# Shaping a helical minibinder against a cupin protein

A tryptophan on one of the target's strands is the landmark of this site, which also takes in a phenylalanine, a methionine and several loops bearing lysines. The target is a cupin domain-containing protein, and the binder is an 81-residue design with three helices. All structures and rankings here come from computation, with nothing measured at the bench.

Target sequence: MQIVEKAGTHGSFKGDAKIFSGEVKVEMMFKANEWRNFSGGLVEFSKGARSAWHTHPKGQTLIVTEGEIITKAEGQKAIIAKKGDVISCPVGVKHFHGASDTSAGAHIALTSEINGKNVEWLELVSDEEYEKALKEARN

Starting binder: DSEELEREIREAIEELEEAMENGDLNELDNAHFQATQFASYVNYYIRKNPDVSEEFREAARRFEEVIKEAKEEIKRRRRRQ

Predicted structure:
Amino acid sequence: MQIVEKAGTHGSFKGDAKIFSGEVKVEMMFKANEWRNFSGGLVEFSKGARSAWHTHPKGQTLIVTEGEIITKAEGQKAIIAKKGDVISCPVGVKHFHGASDTSAGAHIALTSEINGKNVEWLELVSDEEYEKALKEARN
Amino acid sequence: DSEELEREIREAIEELEEAMENGDLNELDNAHFQATQFASYVNYYIRKNPDVSEEFREAARRFEEVIKEAKEEIKRRRRRQ
Repeated sequence: MQIVEKAGTHGSFKGDAKIFSGEVKVEMMFKANEWRNFSGGLVEFSKGARSAWHTHPKGQTLIVTEGEIITKAEGQKAIIAKKGDVISCPVGVKHFHGASDTSAGAHIALTSEINGKNVEWLELVSDEEYEKALKEARN
Repeated sequence: DSEELEREIREAIEELEEAMENGDLNELDNAHFQATQFASYVNYYIRKNPDVSEEFREAARRFEEVIKEAKEEIKRRRRRQ
């Protein structure tokens, strides 16, 4: 049976400081279920905010919905993605995402899971690493 | 440090148990989701700090058990809808 999951009815919460730097809001959109092995969330970053480094055991797809999102995979050049862009995060690739240092940004995260796990959180991204990534993305 | 994180794990267990007893389905779903994110961090912490106490490890194992219980409770409530 088709179901419409109304915006704003699943609640939201502040991103945990152990896994996000700066102010981050996460709004639940939908969860994985018996026929869909991925969840959806809206992630809103204040300027300068970003996730910790992390991996996804079954990958993740991000769709930028507002502003700009800096994205960096380990060993690759950081990139700034803009509204409408899609960021594909393959299985096991260490990466992080965040807003730019000058403005807020937001994206939808479609995150696949296996055995109830969809993420492996790692270390926070230092101010120095973040600033270096911004320089990379702008050059 | 490990002692502070162990207290945080025990608080997270209590919060999730409270959501199962007194929360509606949406509140329980959100508490369960947040618990799974925190559990991922706890597992990372143990990998980086293999010398954590047995009490710490036991709290982490109990947390995983309560997360599993919450998932089953969510499934039960959805079957009644």

The binder's second helix makes most of the contacts, running from the target's His10 past Phe13 and Met28 to Trp121 and Leu122. Its first helix reaches the target's Lys18. Each trial makes its replacements in the running best, initially the starting binder, and is compared with it.

## The rim of the site

Trial 1, with E8K, Q34E and R47Q, ranks far lower. No reliable binding pose emerges, so only the old contacts offer clues. The binder's Glu8 and Arg47 form salt bridges with the target's Lys18 and Glu120, and its Gln34 lies against the target's Phe13. Disrupting those pairs while putting an acid beside an aromatic ring could all contribute.

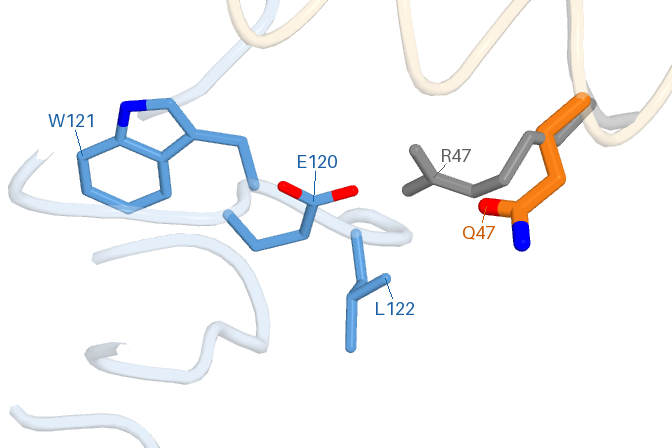
R47Q, laid onto the earlier design's pose, near target Glu120, Trp121 and Leu122, with the old side chain gray, the new one orange and target residues blue. Only one of the repeated predictions is pictured each time, with dashes for its possible hydrogen bonds; some don't hold up in repeat predictions, and the text doesn't count them.

Trial 2 pairs E8W with D29Y and also ranks far lower, with no dependable pose. Both binder acids pair with target lysines, Glu8 with Lys18 and Asp29 with Lys31. Bulky aromatics cannot supply that charge and may crowd the site.

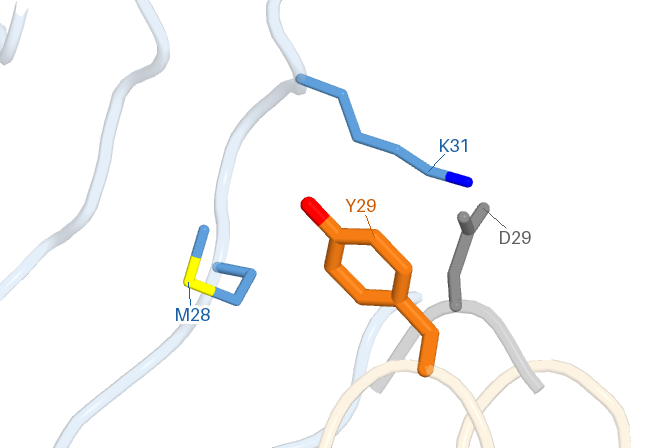
D29Y beside target Met28 and Lys31.

N30D, F38S and R47L leave trial 3 ranked far lower, its placement uncertain. The binder's Asn30 hydrogen-bonds to the backbone of target His10, and aspartate lacks its amide donor. Serine cannot cover target Lys18 as Phe38 does, and leucine cannot form a salt bridge with target Glu120. Any of these might matter.

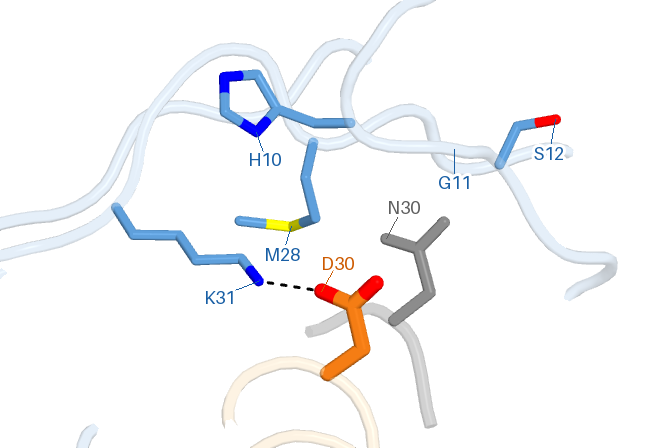
N30D near target His10, Gly11, Ser12, Met28 and Lys31.

Trial 4 tries N43E and R47H and ranks about level, so the starting binder stays. The binder's Glu43 gains a salt bridge with target Lys117, while His47 lets go of target Glu120. Either the effects cancel or neither pair counts for much.

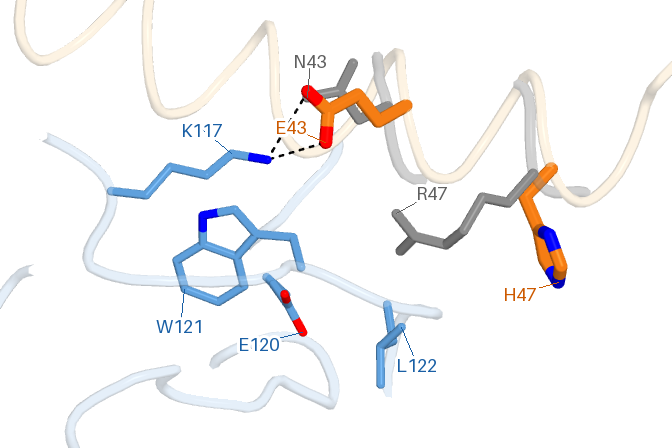
R47H and N43E near target Lys117, Glu120, Trp121 and Leu122.

## The central patch and the histidine loop

With F33V and Q37N, trial 5 ranks higher and becomes the running best. The binder's Val33 still meets the target's Phe13 and Met28. Its Asn37 keeps the hydrogen bond to target Trp121 and now touches target Ile19, which binder Tyr41 releases. Shorter side chains may let the helix sit more snugly, though the two effects cannot be separated.

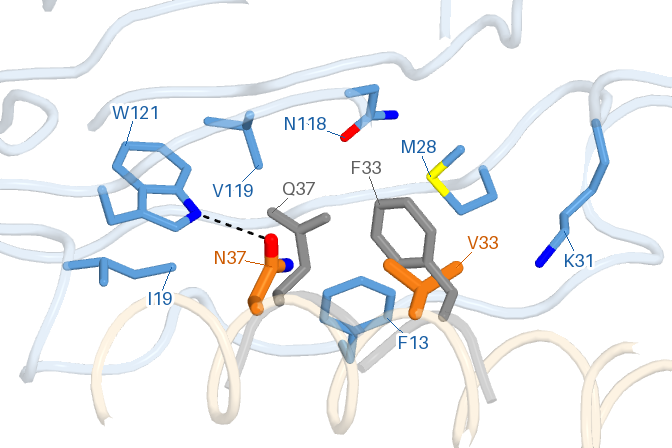
Q37N and F33V among target Phe13, Ile19, Met28 and Trp121.

Trial 6 combines N26D, N30Q and R78H, and ranks lower. The binder's Asp26 stays against target His10, but the longer Gln30 shifts its hydrogen bond from the His10 backbone to that of target Ser12, adding contact with Met28. His78 loses a faint touch on target Lys31. The shift suggests that asparagine's reach suits this loop better.

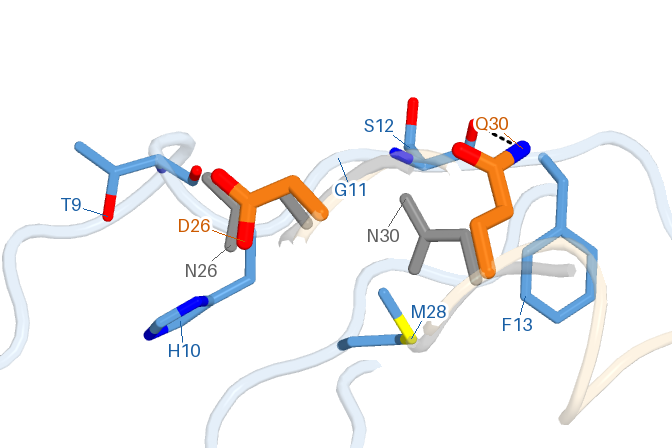
N30Q and N26D near target His10, Ser12, Phe13 and Met28.

N26P, Q34K and K71Q rank lower in trial 7. The binder's Pro26 loses contact with target His10, while Lys34 still rests on target Phe13 and position 71 still only grazes target Gly116. The lost histidine contact is the most visible suspect.

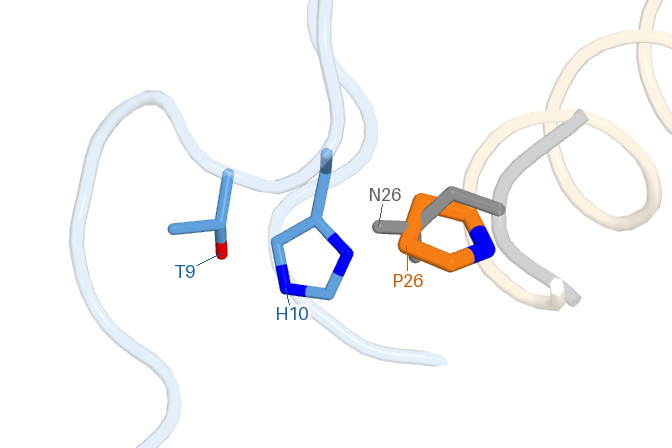
N26P beside target Thr9 and His10.

Trial 8 brings Q34E, N37V and R79H, and ranks far lower, without a trustworthy pose. Valine cannot make the hydrogen bond from binder Asn37 to target Trp121, and binder Arg79, the salt-bridge partner of target Glu34, is gone. An acid at binder position 34 again accompanies a large drop, though never alone.

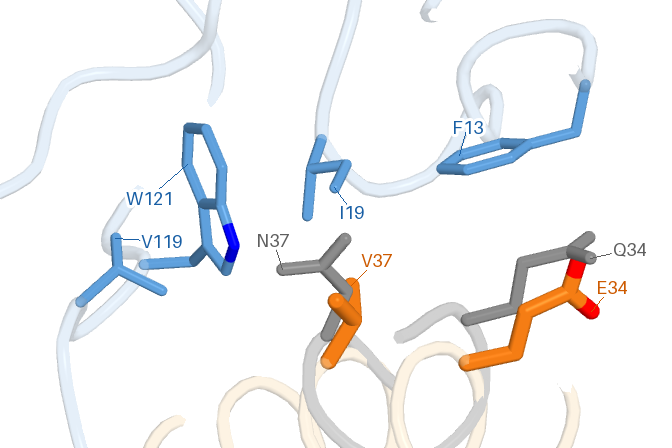
N37V and Q34E near target Phe13, Ile19, Val119 and Trp121.

N26T, V33I and Y41E put trial 9 far lower too, with no settled pose. The replaced residues touch the target's His10, Phe13 and Met28, and Lys18, respectively. Isoleucine adds bulk at the center, and glutamate, although opposite in charge to Lys18, lacks tyrosine's broad packing surface. The cause remains open.

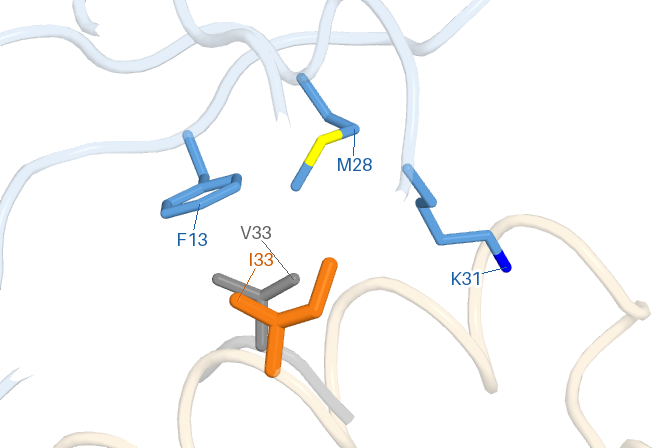
V33I near target Phe13, Met28 and Lys31.

Trial 10, with V33F and R61K, ranks far lower. Binder position 61 has no lasting target contact either way, which points toward position 33. The restored phenylalanine reaches target Val26 as well as Phe13 and Met28, so touching more is not enough. The ring probably fits poorly alongside the binder's shortened Asn37.

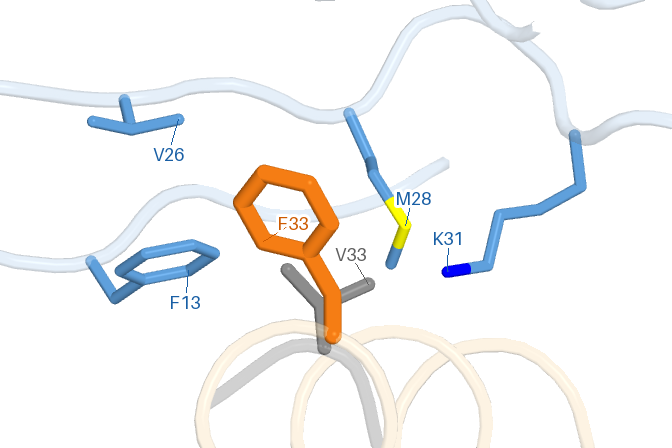
V33F among target Phe13, Val26, Met28 and Lys31.

## The flanks of the second helix

L5D and Y44L rank lower in trial 11. The binder's Asp5 trades packing against target Lys18 for a salt bridge, and its Leu44 keeps target Leu122 but loses Glu123. Binder Arg47 also regains its pairing with target Glu120. The added charge pairs apparently do not make up for the lost packing.

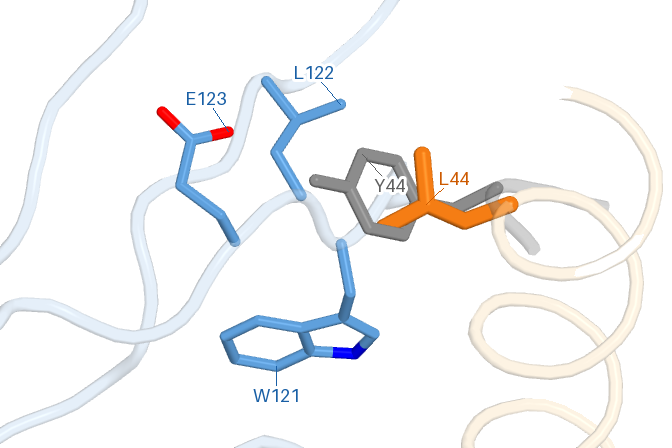
Y44L beside target Trp121, Leu122 and Glu123.

Trial 12 makes S2A, N26Y and F38L, and ranks lower. Binder position 2 stays clear of the target, and Leu38 only brushes target Lys18. Tyr26 still lies against target His10, but binder Asn30 loses its hydrogen bond to that residue's backbone, perhaps because the larger ring disturbs the fit.

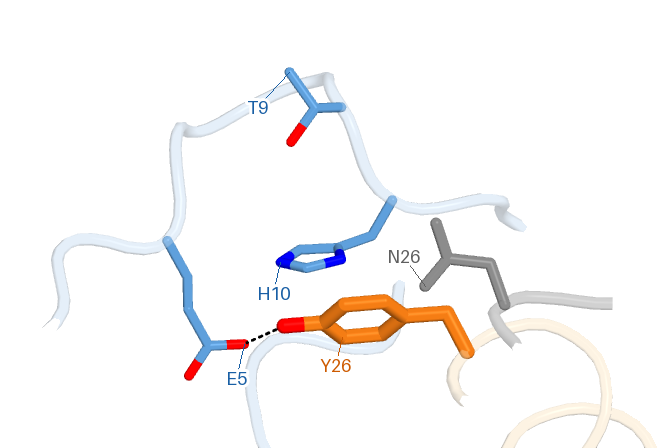
N26Y near target Glu5, Thr9 and His10.

N30Q and Y44L together rank far lower in trial 13, and no convincing pose results. Each has already appeared in a lower-ranked design. Altering the grip on target His10 and on target Leu122 and Glu123 plausibly loosens both ends of the helix at once.

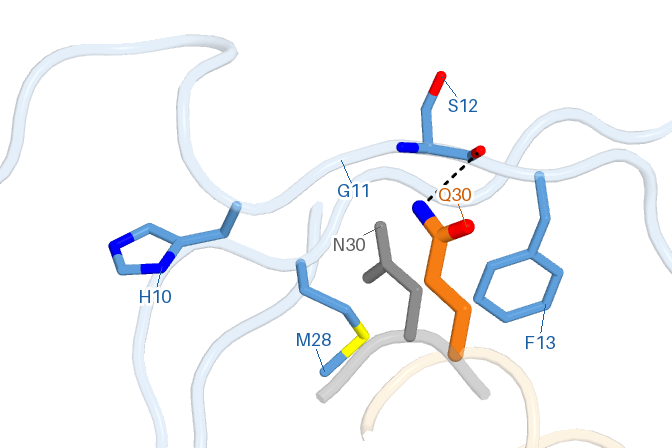
N30Q near target His10, Ser12, Phe13 and Met28.

Trial 14, carrying Q34A, Y44L and R79I, likewise ranks far lower with its pose unresolved. Alanine offers target Phe13 less surface, and isoleucine cannot pair with target Glu34. Every design with Y44L has dropped, which suggests a need for the binder's tyrosine without isolating it.

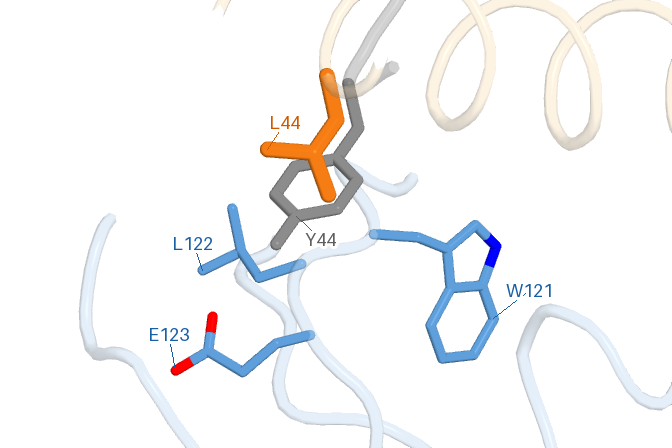
Y44L near target Trp121, Leu122 and Glu123.

## The loops around Lys31 and Gly116

Trial 15 introduces D29E, K71Y and R77Q and ranks higher, becoming the running best. The binder's Glu29 preserves the salt bridge with target Lys31, and Gln77 stays out of contact. On the third helix, Tyr71 now lies against target Asn115 and Gly116 and hydrogen-bonds to the glycine's backbone. Glycine leaves room for a ring to approach, making this the likeliest source of the gain.

Elsewhere, binder His32 meets target Gly116, binder Tyr41 recovers target Ile19, and binder Asn30 gives up target Phe13 while gaining a hydrogen bond to Lys31.

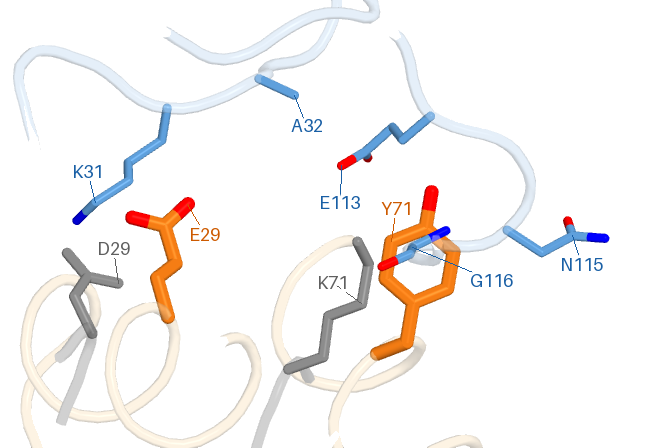
K71Y and D29E near target Lys31, Asn115 and Gly116.

N26D with H32R ranks far lower in trial 16. The binder's Asp26 abandons its hydrogen bonds and packing at target His10 for a salt bridge with target Lys31, which binder Glu29 loses. Arg32 keeps touching target Gly116, bonds to its backbone and pairs with target Glu113. These gains leave the large drop hard to explain, though losing His10 may be costly.

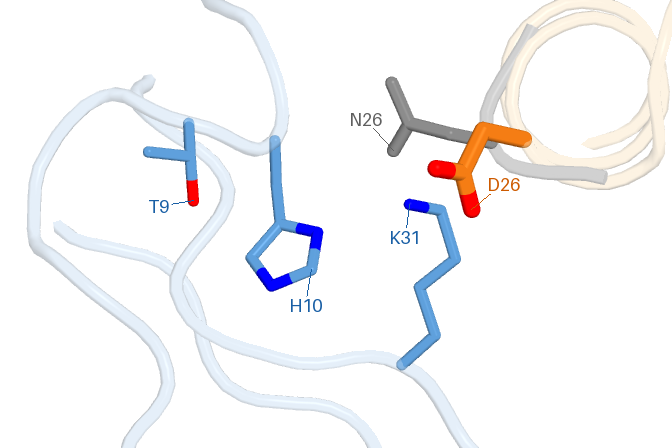
N26D near target Thr9, His10 and Lys31.

In trial 17, T36N, F38L and R78Q rank higher and are carried forward. Where the binder's Thr36 only skims target Gly116, Asn36 hydrogen-bonds to its backbone and to target Lys117. Gln78 keeps arginine's contacts with target Ala32 and Asn33, while Leu38 largely withdraws from target Lys18. Binder Asn26 and Ser40 gain bonds to the backbones of target His10 and Val119.

The new hydrogen bonds seem to outweigh the costs: target Lys31 loses its salt bridge with binder Glu29 and its bond with Asn30, and binder Glu8 nears the like-charged target Asp16.

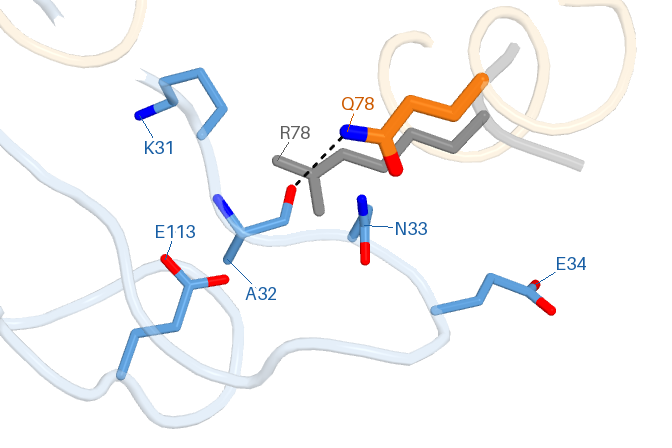
R78Q near target Lys31, Ala32, Asn33 and Glu34.

Trial 18 applies N26H, N36D and Y71T and ranks lower. The binder's His26 touches target His10 without hydrogen-bonding, Asp36 loses the bonds to target Gly116 and Lys117, and Thr71 falls out of contact. Binder Gln78 also leaves target Asn33. New contacts from binder Asn30 to target Phe13 and from His32 to target Lys31 apparently cannot compensate.

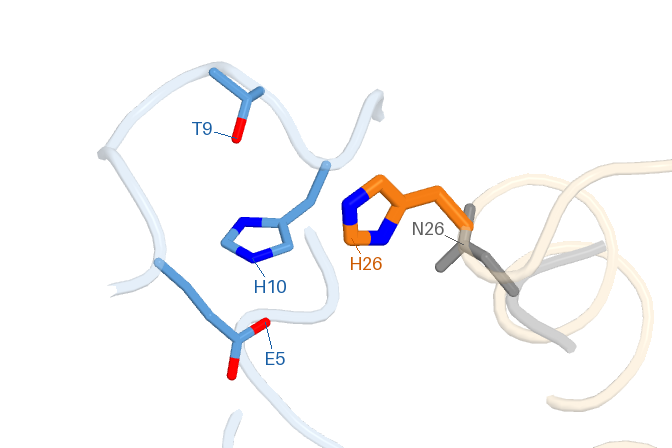
N26H near target Glu5, Thr9 and His10.

## What this target wants from a binder

The overall best comes from trial 17 and carries D29E, F33V, T36N, Q37N, F38L, K71Y, R77Q and R78Q. It ranks far higher than the start, with a confidently predicted interface.

Final binder: DSEELEREIREAIEELEEAMENGDLNELENAHVQANNLASYVNYYIRKNPDVSEEFREAARRFEEVIKEAYEEIKRQQRRQ

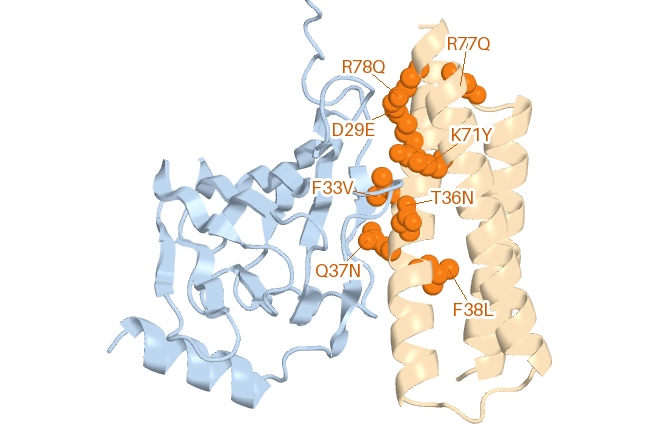
The final complex, with the target pale blue, the binder pale orange and side chains that differ from the start as orange spheres.

The predictions favor a compact center on the binder: valine at 33 against the target's Phe13 and Met28, glutamine at 34 beside Phe13, and asparagine at 37 bonding to Trp121. Short polar side chains suit the target's loops, with the binder's Asn26 and Asn30 at His10, Asn36 at Gly116 and Lys117, and Ser40 at the backbone of Val119 and Trp121.

Around these, they favor binder tyrosines at 41 over the target's Lys18 and Ile19, at 44 over Leu122 and Glu123, and at 71 over Asn115 and Gly116. The binder's Leu5 and Glu8 hold target Lys18, its Glu64 pairs with Lys117, and its Gln78 reaches Ala32 and Asn33.

The predictions argue against restoring a ring at binder position 33, shrinking Tyr44, replacing the interface asparagines, putting an acid at 34, and trading packing or backbone hydrogen bonds for extra salt bridges. Because the replacements come in groups, each of these preferences is an inference.